Biochemist: How does a small binder grip a helical surface where leucines and valines lie among glutamates, lysine and arginines? It has to cover the greasy parts without stranding the charges. Our target is a hemerythrin-like domain-containing protein from Gammaproteobacteria.

The target sequence is: MNAIDLLKADHKVVLDLLEQLSATTERAVKKRVELINKLELELYVHTHIEEEIFYPAYKKAGEKEQAKMYFEAIEEHRAVDALVLPHLKTTAPDSVEFSGRAKVLKELLEHHIEEEEESMFKEAKKLLPAAQLKELGAQMEARKASLKSELLQQRKAA

The starting minibinder, 63 residues long, is: QEEYIKDRLRGMSASFFEFLYRLIRRALGQDGSDDAFLRFFLQALEEVAADNPELAERLRRLR

Computed backbone of the complex, before any changes:
């Protein structure tokens, strides 16, 4: 699977989880906690393979415009994983604040995903040879497996 | 905490700033909420914009 197809598949998983979260009510306490934990895992792995492997290759193949998009994409990741998602995780699942904070998370990620798929990924297909996209995909698959293994080991050690 | 949030928000593009500001403001207005985090987030966006002429102009148009 090439790098772009892999990332789009991750986006589908994240978008589906966000739709499920949005469909819950304050009564769905266990489901809301489960969905947040799944989102956290998927986003952690997804953003790491992007920032470590895909984004650097995209920036290197491009010029100033691609470098600008590179830094903007990282700042959008930070808004999610350093600000919005951590506060949602500490929000009571049956609270009024949860619904509002969950909506912010969903809209932020939808915006970010749309920008990637409608701009960055289309440019990357023009800038990166098909063979390189396949190689990057293989590297990202291996890194994703390594990251999931590390998280599992951290749970056993705790 | 407030300085950490502002540090993470410095460097955003004007386009992303405008999107994010509208999103947070809409979230605060939608339920009449006193959500302390969303208020801090909105305030941090305004303070970051105060030191950036391009963002300050975008903020002026949004108000």

Structural biologist: Every structure and every change in binding here is a computed prediction, with no measurement behind it. The starting design is the current lead until a variant overtakes it.

Biochemist: What does L9F do in the binder's first helix?

Structural biologist: It comes out behind in the prediction. The leucine rests against target L83. Phenylalanine keeps that contact and reaches target A79, while binder L38 picks up target V104. These added contacts do not explain the setback, and L9 stays.

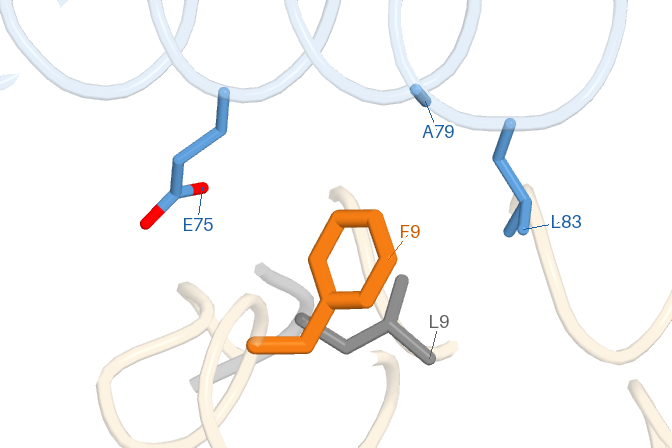
L9F beside target E75, A79 and L83, with the old side chain gray, the new one orange and target residues blue. Dashes in these pictures mark polar contacts in a single prediction; the discussion ignores those that don't recur across predictions.

Biochemist: What about F19Y/F41D?

Structural biologist: The predicted effect is strongly negative. In the current lead, F19 on the second helix meets target L108 and H111, and F41 on the third covers target L83 and V84. The variant cannot be placed reliably. Putting aspartate against a hydrophobic patch is a plausible cause, but the tyrosine may contribute too.

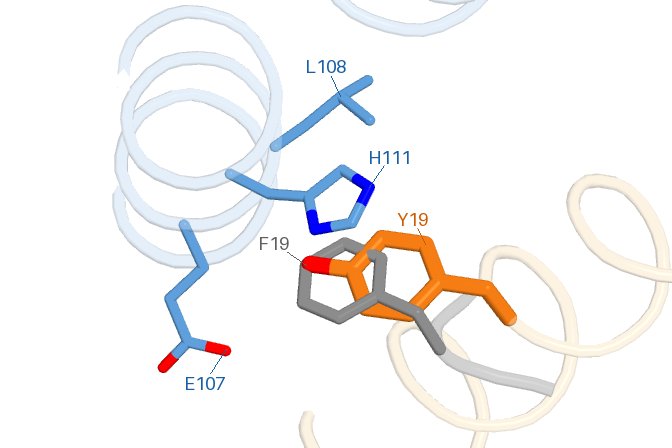
F19Y with target E107, L108 and H111.

Biochemist: And D35E, in a binder loop?

Structural biologist: That comes out far behind in the prediction. D35 lies against target E97 and forms a salt bridge with target R101, whereas the glutamate version has no dependable binding arrangement. The charge is unchanged, so I infer that the extra methylene puts the carboxylate in an unsuitable place.

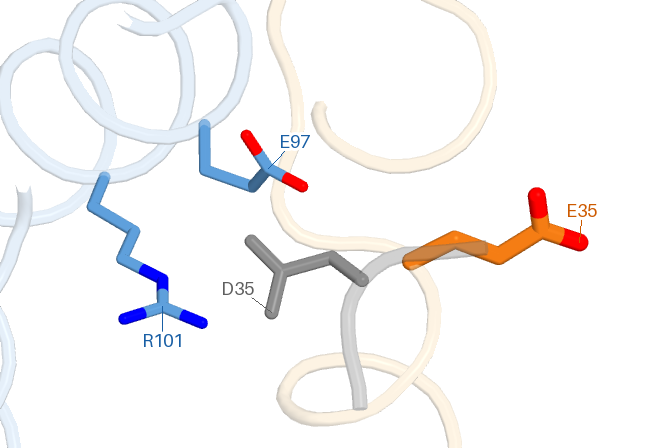
D35E laid onto the earlier design's pose, with target E97 and R101.

Biochemist: How does F19H fare?

Structural biologist: Its predicted effect is negative. Histidine keeps target H111 but loses L108, which binder L20 now touches. Binder L9 and I24 also lose their contacts with target L83 and V104. In this pose, the smaller, more polar ring may cover the leucine less well.

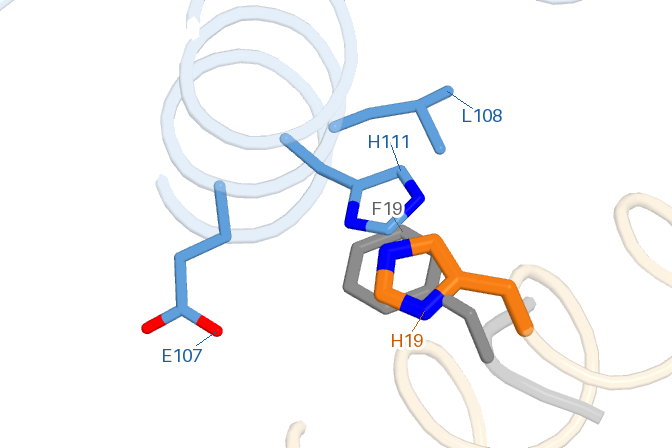
F19H alongside target E107, L108 and H111.

Biochemist: What happens with Q30L/D35Q?

Structural biologist: The pair falls far behind in the prediction. Binder Q30 originally hydrogen-bonds to target K103, which a leucine side chain cannot do, and glutamine at 35 removes the charge facing target R101. No trustworthy pose emerges, and this variant cannot separate the two effects.

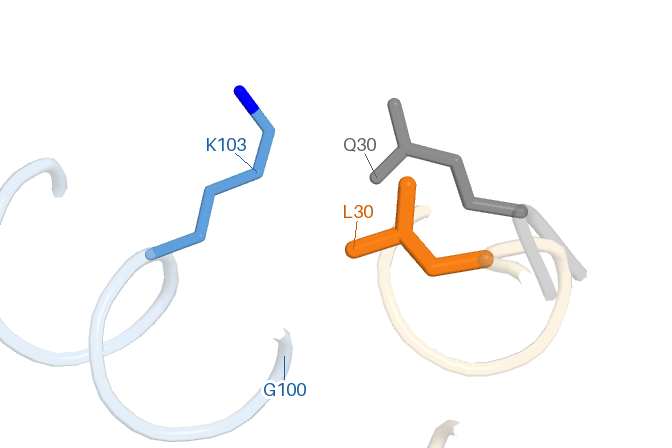
Q30L near target G100 and K103.

Biochemist: Then what does D35Q do alone?

Structural biologist: The predicted effect is again strongly negative, with the binder's placement uncertain. So D35Q is enough for a large loss, and Q30L remains unjudged. Glutamine can form hydrogen bonds, but it is longer than aspartate and cannot reproduce the salt bridge to target R101.

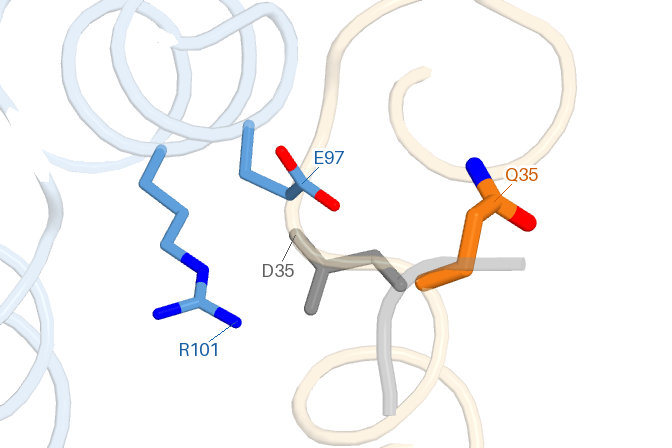
D35Q overlaid on the earlier design's pose, beside target E97 and R101.

Biochemist: Back on the first helix, what about R8Q?

Structural biologist: It comes out about level in the prediction. Binder R8 lies against target R78, bringing positive charges together. Glutamine removes that pairing but only grazes target E75, R78 and L83, and binder L9 loses target L83. Any relief from repulsion may be offset by looser packing. The current lead stands.

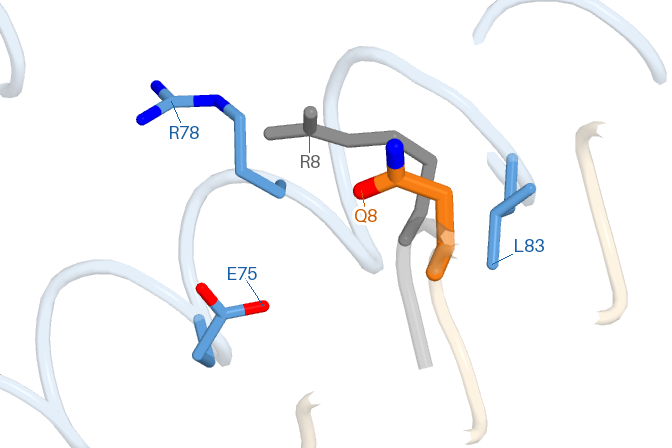
R8Q with target E75, R78 and L83.

Biochemist: And D35K?

Structural biologist: Lysine comes out far behind in the prediction, without a credible pose. It would offer target R101 a positive charge where aspartate offers a negative one. Target E97 is nearby, but apparently does not serve as an alternative partner.

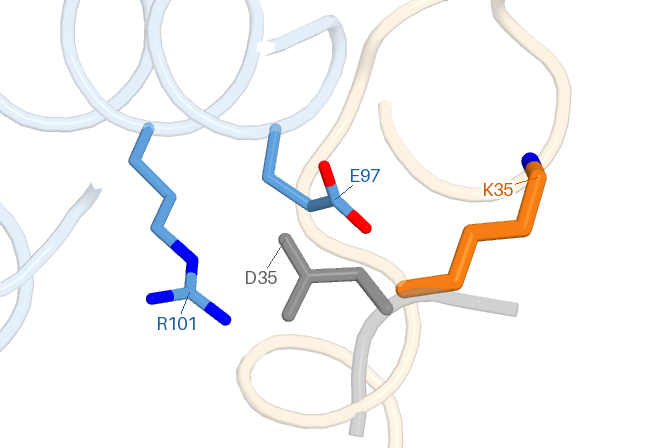
D35K placed on the earlier design's pose, with target E97 and R101.

Biochemist: What comes of R26M/D35S?

Structural biologist: A large negative predicted effect. R26, on the binder's second helix, forms a salt bridge with target E107, as D35 does with target R101. Both replacements are neutral, and the complex is no longer modelled with confidence. Either loss could matter, so serine cannot be judged separately.

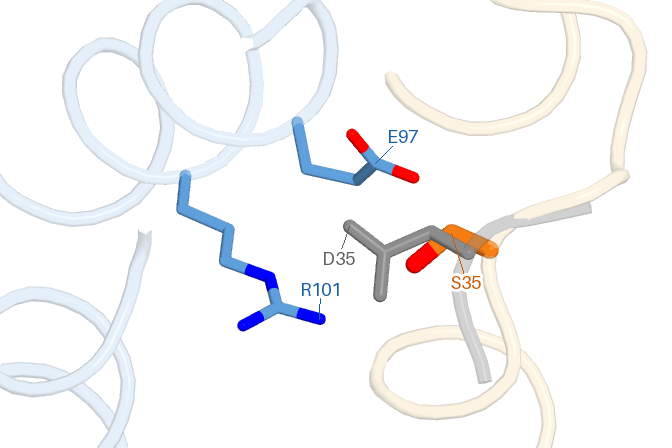
D35S superimposed on the earlier design's pose, near target E97 and R101.

Biochemist: How about R26V by itself?

Structural biologist: It lands far behind in the prediction, with no reliable placement. Valine cannot replace arginine's salt bridge to target E107, and its short, beta-branched side chain is also less comfortable in a helix. Both could contribute.

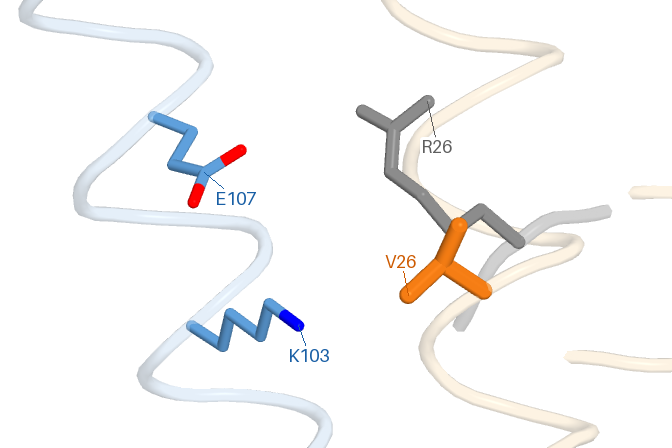
R26V beside target K103 and E107.

Biochemist: What does the combination L9F/F19H give?

Structural biologist: The predicted effect is roughly neutral, although each substitution alone is negative. The binder shifts. F9 still meets target L83, while H19 touches target L108 and H111 and hydrogen-bonds to the backbone of E107. Binder R8 trades its proximity to target R78 for a salt bridge with E75, and binder S13 gains hydrogen bonds to target E76. Those gains may explain why the penalties do not add up. Neither substitution is carried forward.

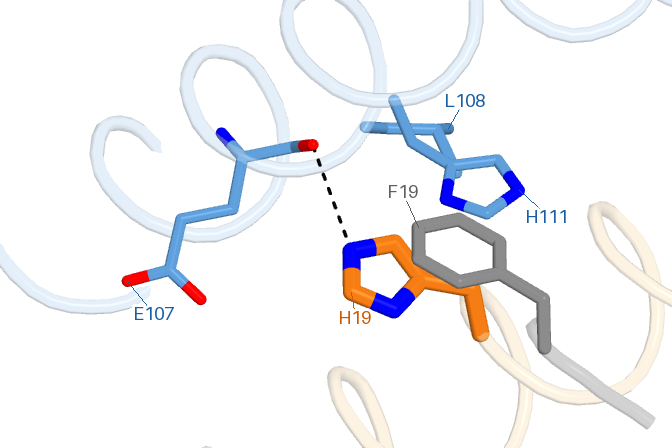
F19H in the L9F/F19H variant, with target E107, L108 and H111.

Biochemist: And R8I?

Structural biologist: It comes out far ahead in the prediction and becomes the current lead. Isoleucine removes the like-charge pairing, keeps contact with target R78 and adds A79. The second helix adjusts too: binder F16 gains target H112 but loses A79, and binder L20 takes over target L108 from F19. Since glutamine also removes the charge without benefit, I infer that hydrophobic packing here is what makes the difference.

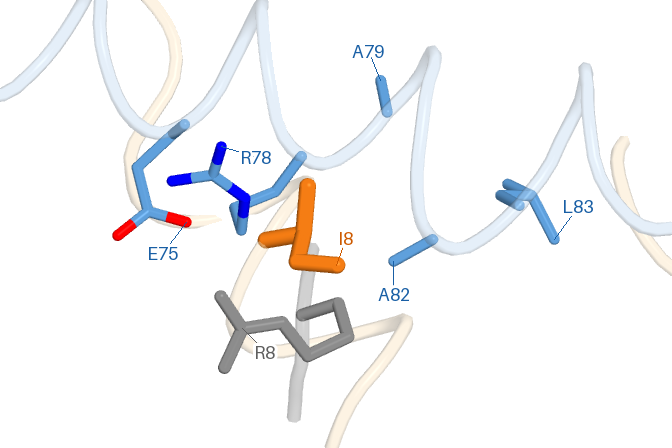
R8I among target E75, R78, A79, A82 and L83.

Biochemist: On that background, what does D31F do?

Structural biologist: The predicted effect is positive, so it joins R8I in the current lead. Aspartate on the second helix only brushes target V96, whereas phenylalanine lies across target S99, G100 and K103. Glycine has no side chain, which probably leaves room for the ring. That seems to outweigh losing binder Q30's hydrogen bond to K103 and binder Y4's contact with target A82.

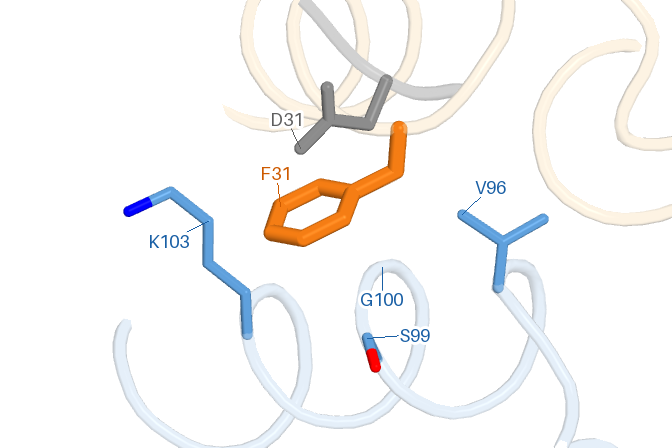
D31F with target V96, S99, G100 and K103.

Biochemist: What about M12V/R26E?

Structural biologist: Together they come out ahead in the prediction, and both are kept. In the loop after the first helix, M12 only skims target E72, E75 and A79, while valine settles against E75 and E76. At binder position 26, arginine pairs with target E107 but sits near the positive K103; glutamate reverses this, pairing with K103 while lying near E107. Binder Y4 also regains target A82, and I8 reaches target L83.

Neither substitution can take the credit alone. Still, set beside R26V on the earlier background, this suggests that position 26 can use either charge, because the target offers a partner for each.

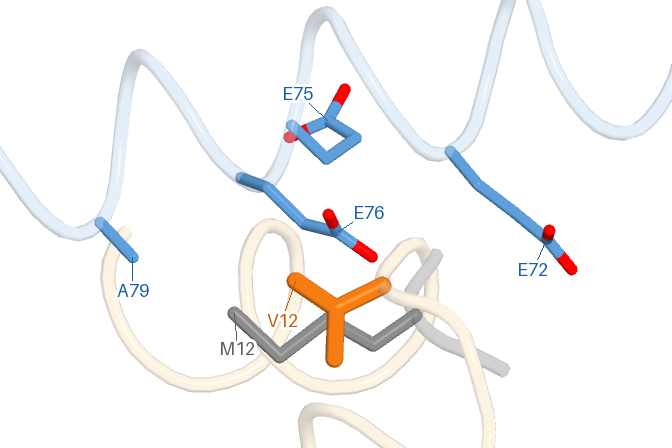
M12V near target E72, E75, E76 and A79.

Biochemist: How does S13W fare, next door in that loop?

Structural biologist: Its predicted effect is strongly negative. In the current lead, serine touches target E72 and hydrogen-bonds to target E76 through both side chain and backbone. With tryptophan, no convincing pose is found. The bulky ring removes the hydroxyl and probably crowds this close approach.

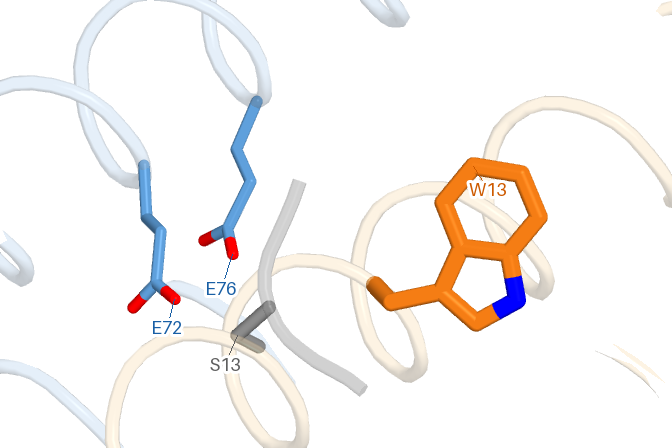
S13W laid onto the earlier design's pose, with target E72 and E76.

Biochemist: And F37L on the third helix?

Structural biologist: The prediction puts it about level, so F37 stays. Phenylalanine contacts target V84, H87 and R101, and leucine keeps H87 and R101. Binder L38 gains target V104, while binder F31 and F41 lose target V96 and V84, respectively. A smaller hydrophobic side chain seems adequate here.

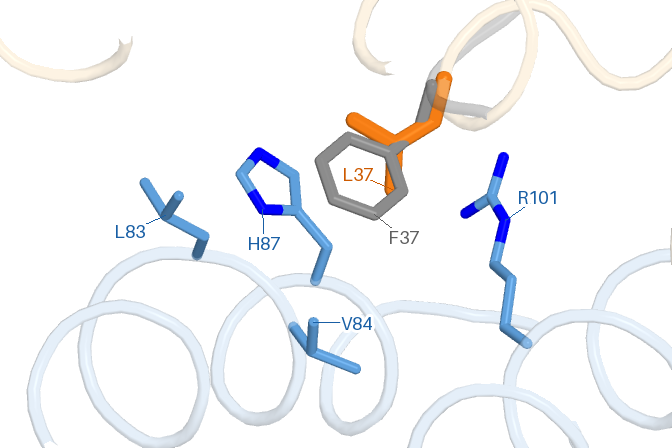
F37L beside target L83, V84, H87 and R101.

Biochemist: What happens with V12R/A27W?

Structural biologist: That variant comes out far behind in the prediction and cannot be positioned reliably. Binder V12 rests against target E75 and E76, and binder A27 against target G100. Arginine might seem suited to those glutamates, while tryptophan may not fit where alanine already touches the target. Crowding is my guess, but neither substitution is isolated.

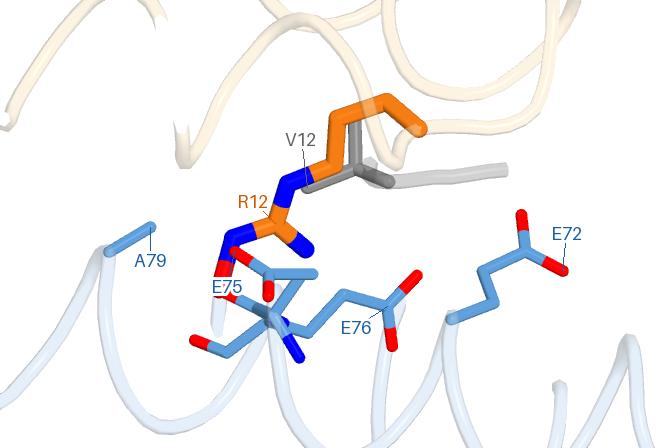
V12R with target E72, E75, E76 and A79.

Biochemist: Which design is best overall?

Structural biologist: The one carrying R8I/M12V/R26E/D31F. It comes out far ahead of the start in the prediction, with a confidently modelled interface.

Its sequence is: QEEYIKDILRGVSASFFEFLYRLIREALGQFGSDDAFLRFFLQALEEVAADNPELAERLRRLR

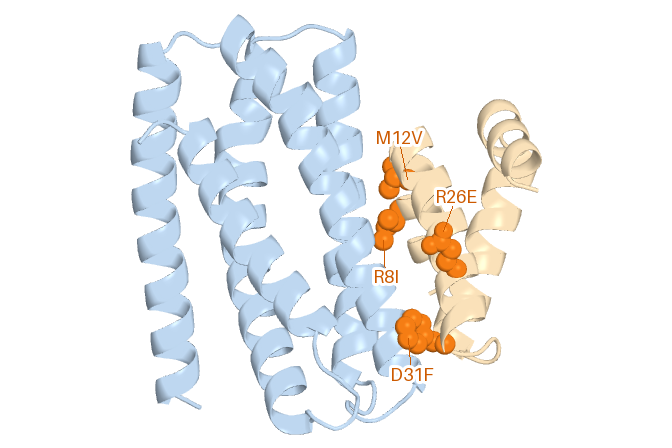
The whole final complex, with the target pale blue, the binder pale orange and side chains that differ from the start as orange spheres.

Biochemist: So what does this target want from a binder?

Structural biologist: The predictions favor broad hydrophobic coverage with well-placed polar partners. Binder F16, F19, L20 and L23 gather around target L108, while I5, F37 and F41 cover the region around target L83 and V84. The clearest gains extend that coverage, with an aliphatic side chain at binder position 8 against target R78 and A79, and an aromatic ring at 31 over target G100. Valine is compatible with binder position 12, and 37 accepts leucine as well as phenylalanine.

For the polar contacts, they favor aspartate at binder position 35 facing target R101, a small hydrogen-bonding serine at 13 facing target E76, and a charged side chain at 26 that can reach target K103 or E107.

They argue against lengthening D35, whether its charge is kept, removed or reversed, and against valine at 26 or tryptophan at 13. L9F and F19H are each unfavorable alone and merely neutral together. Charge at binder position 41 and bulk at 27 also look risky, though those warnings rest only on paired substitutions.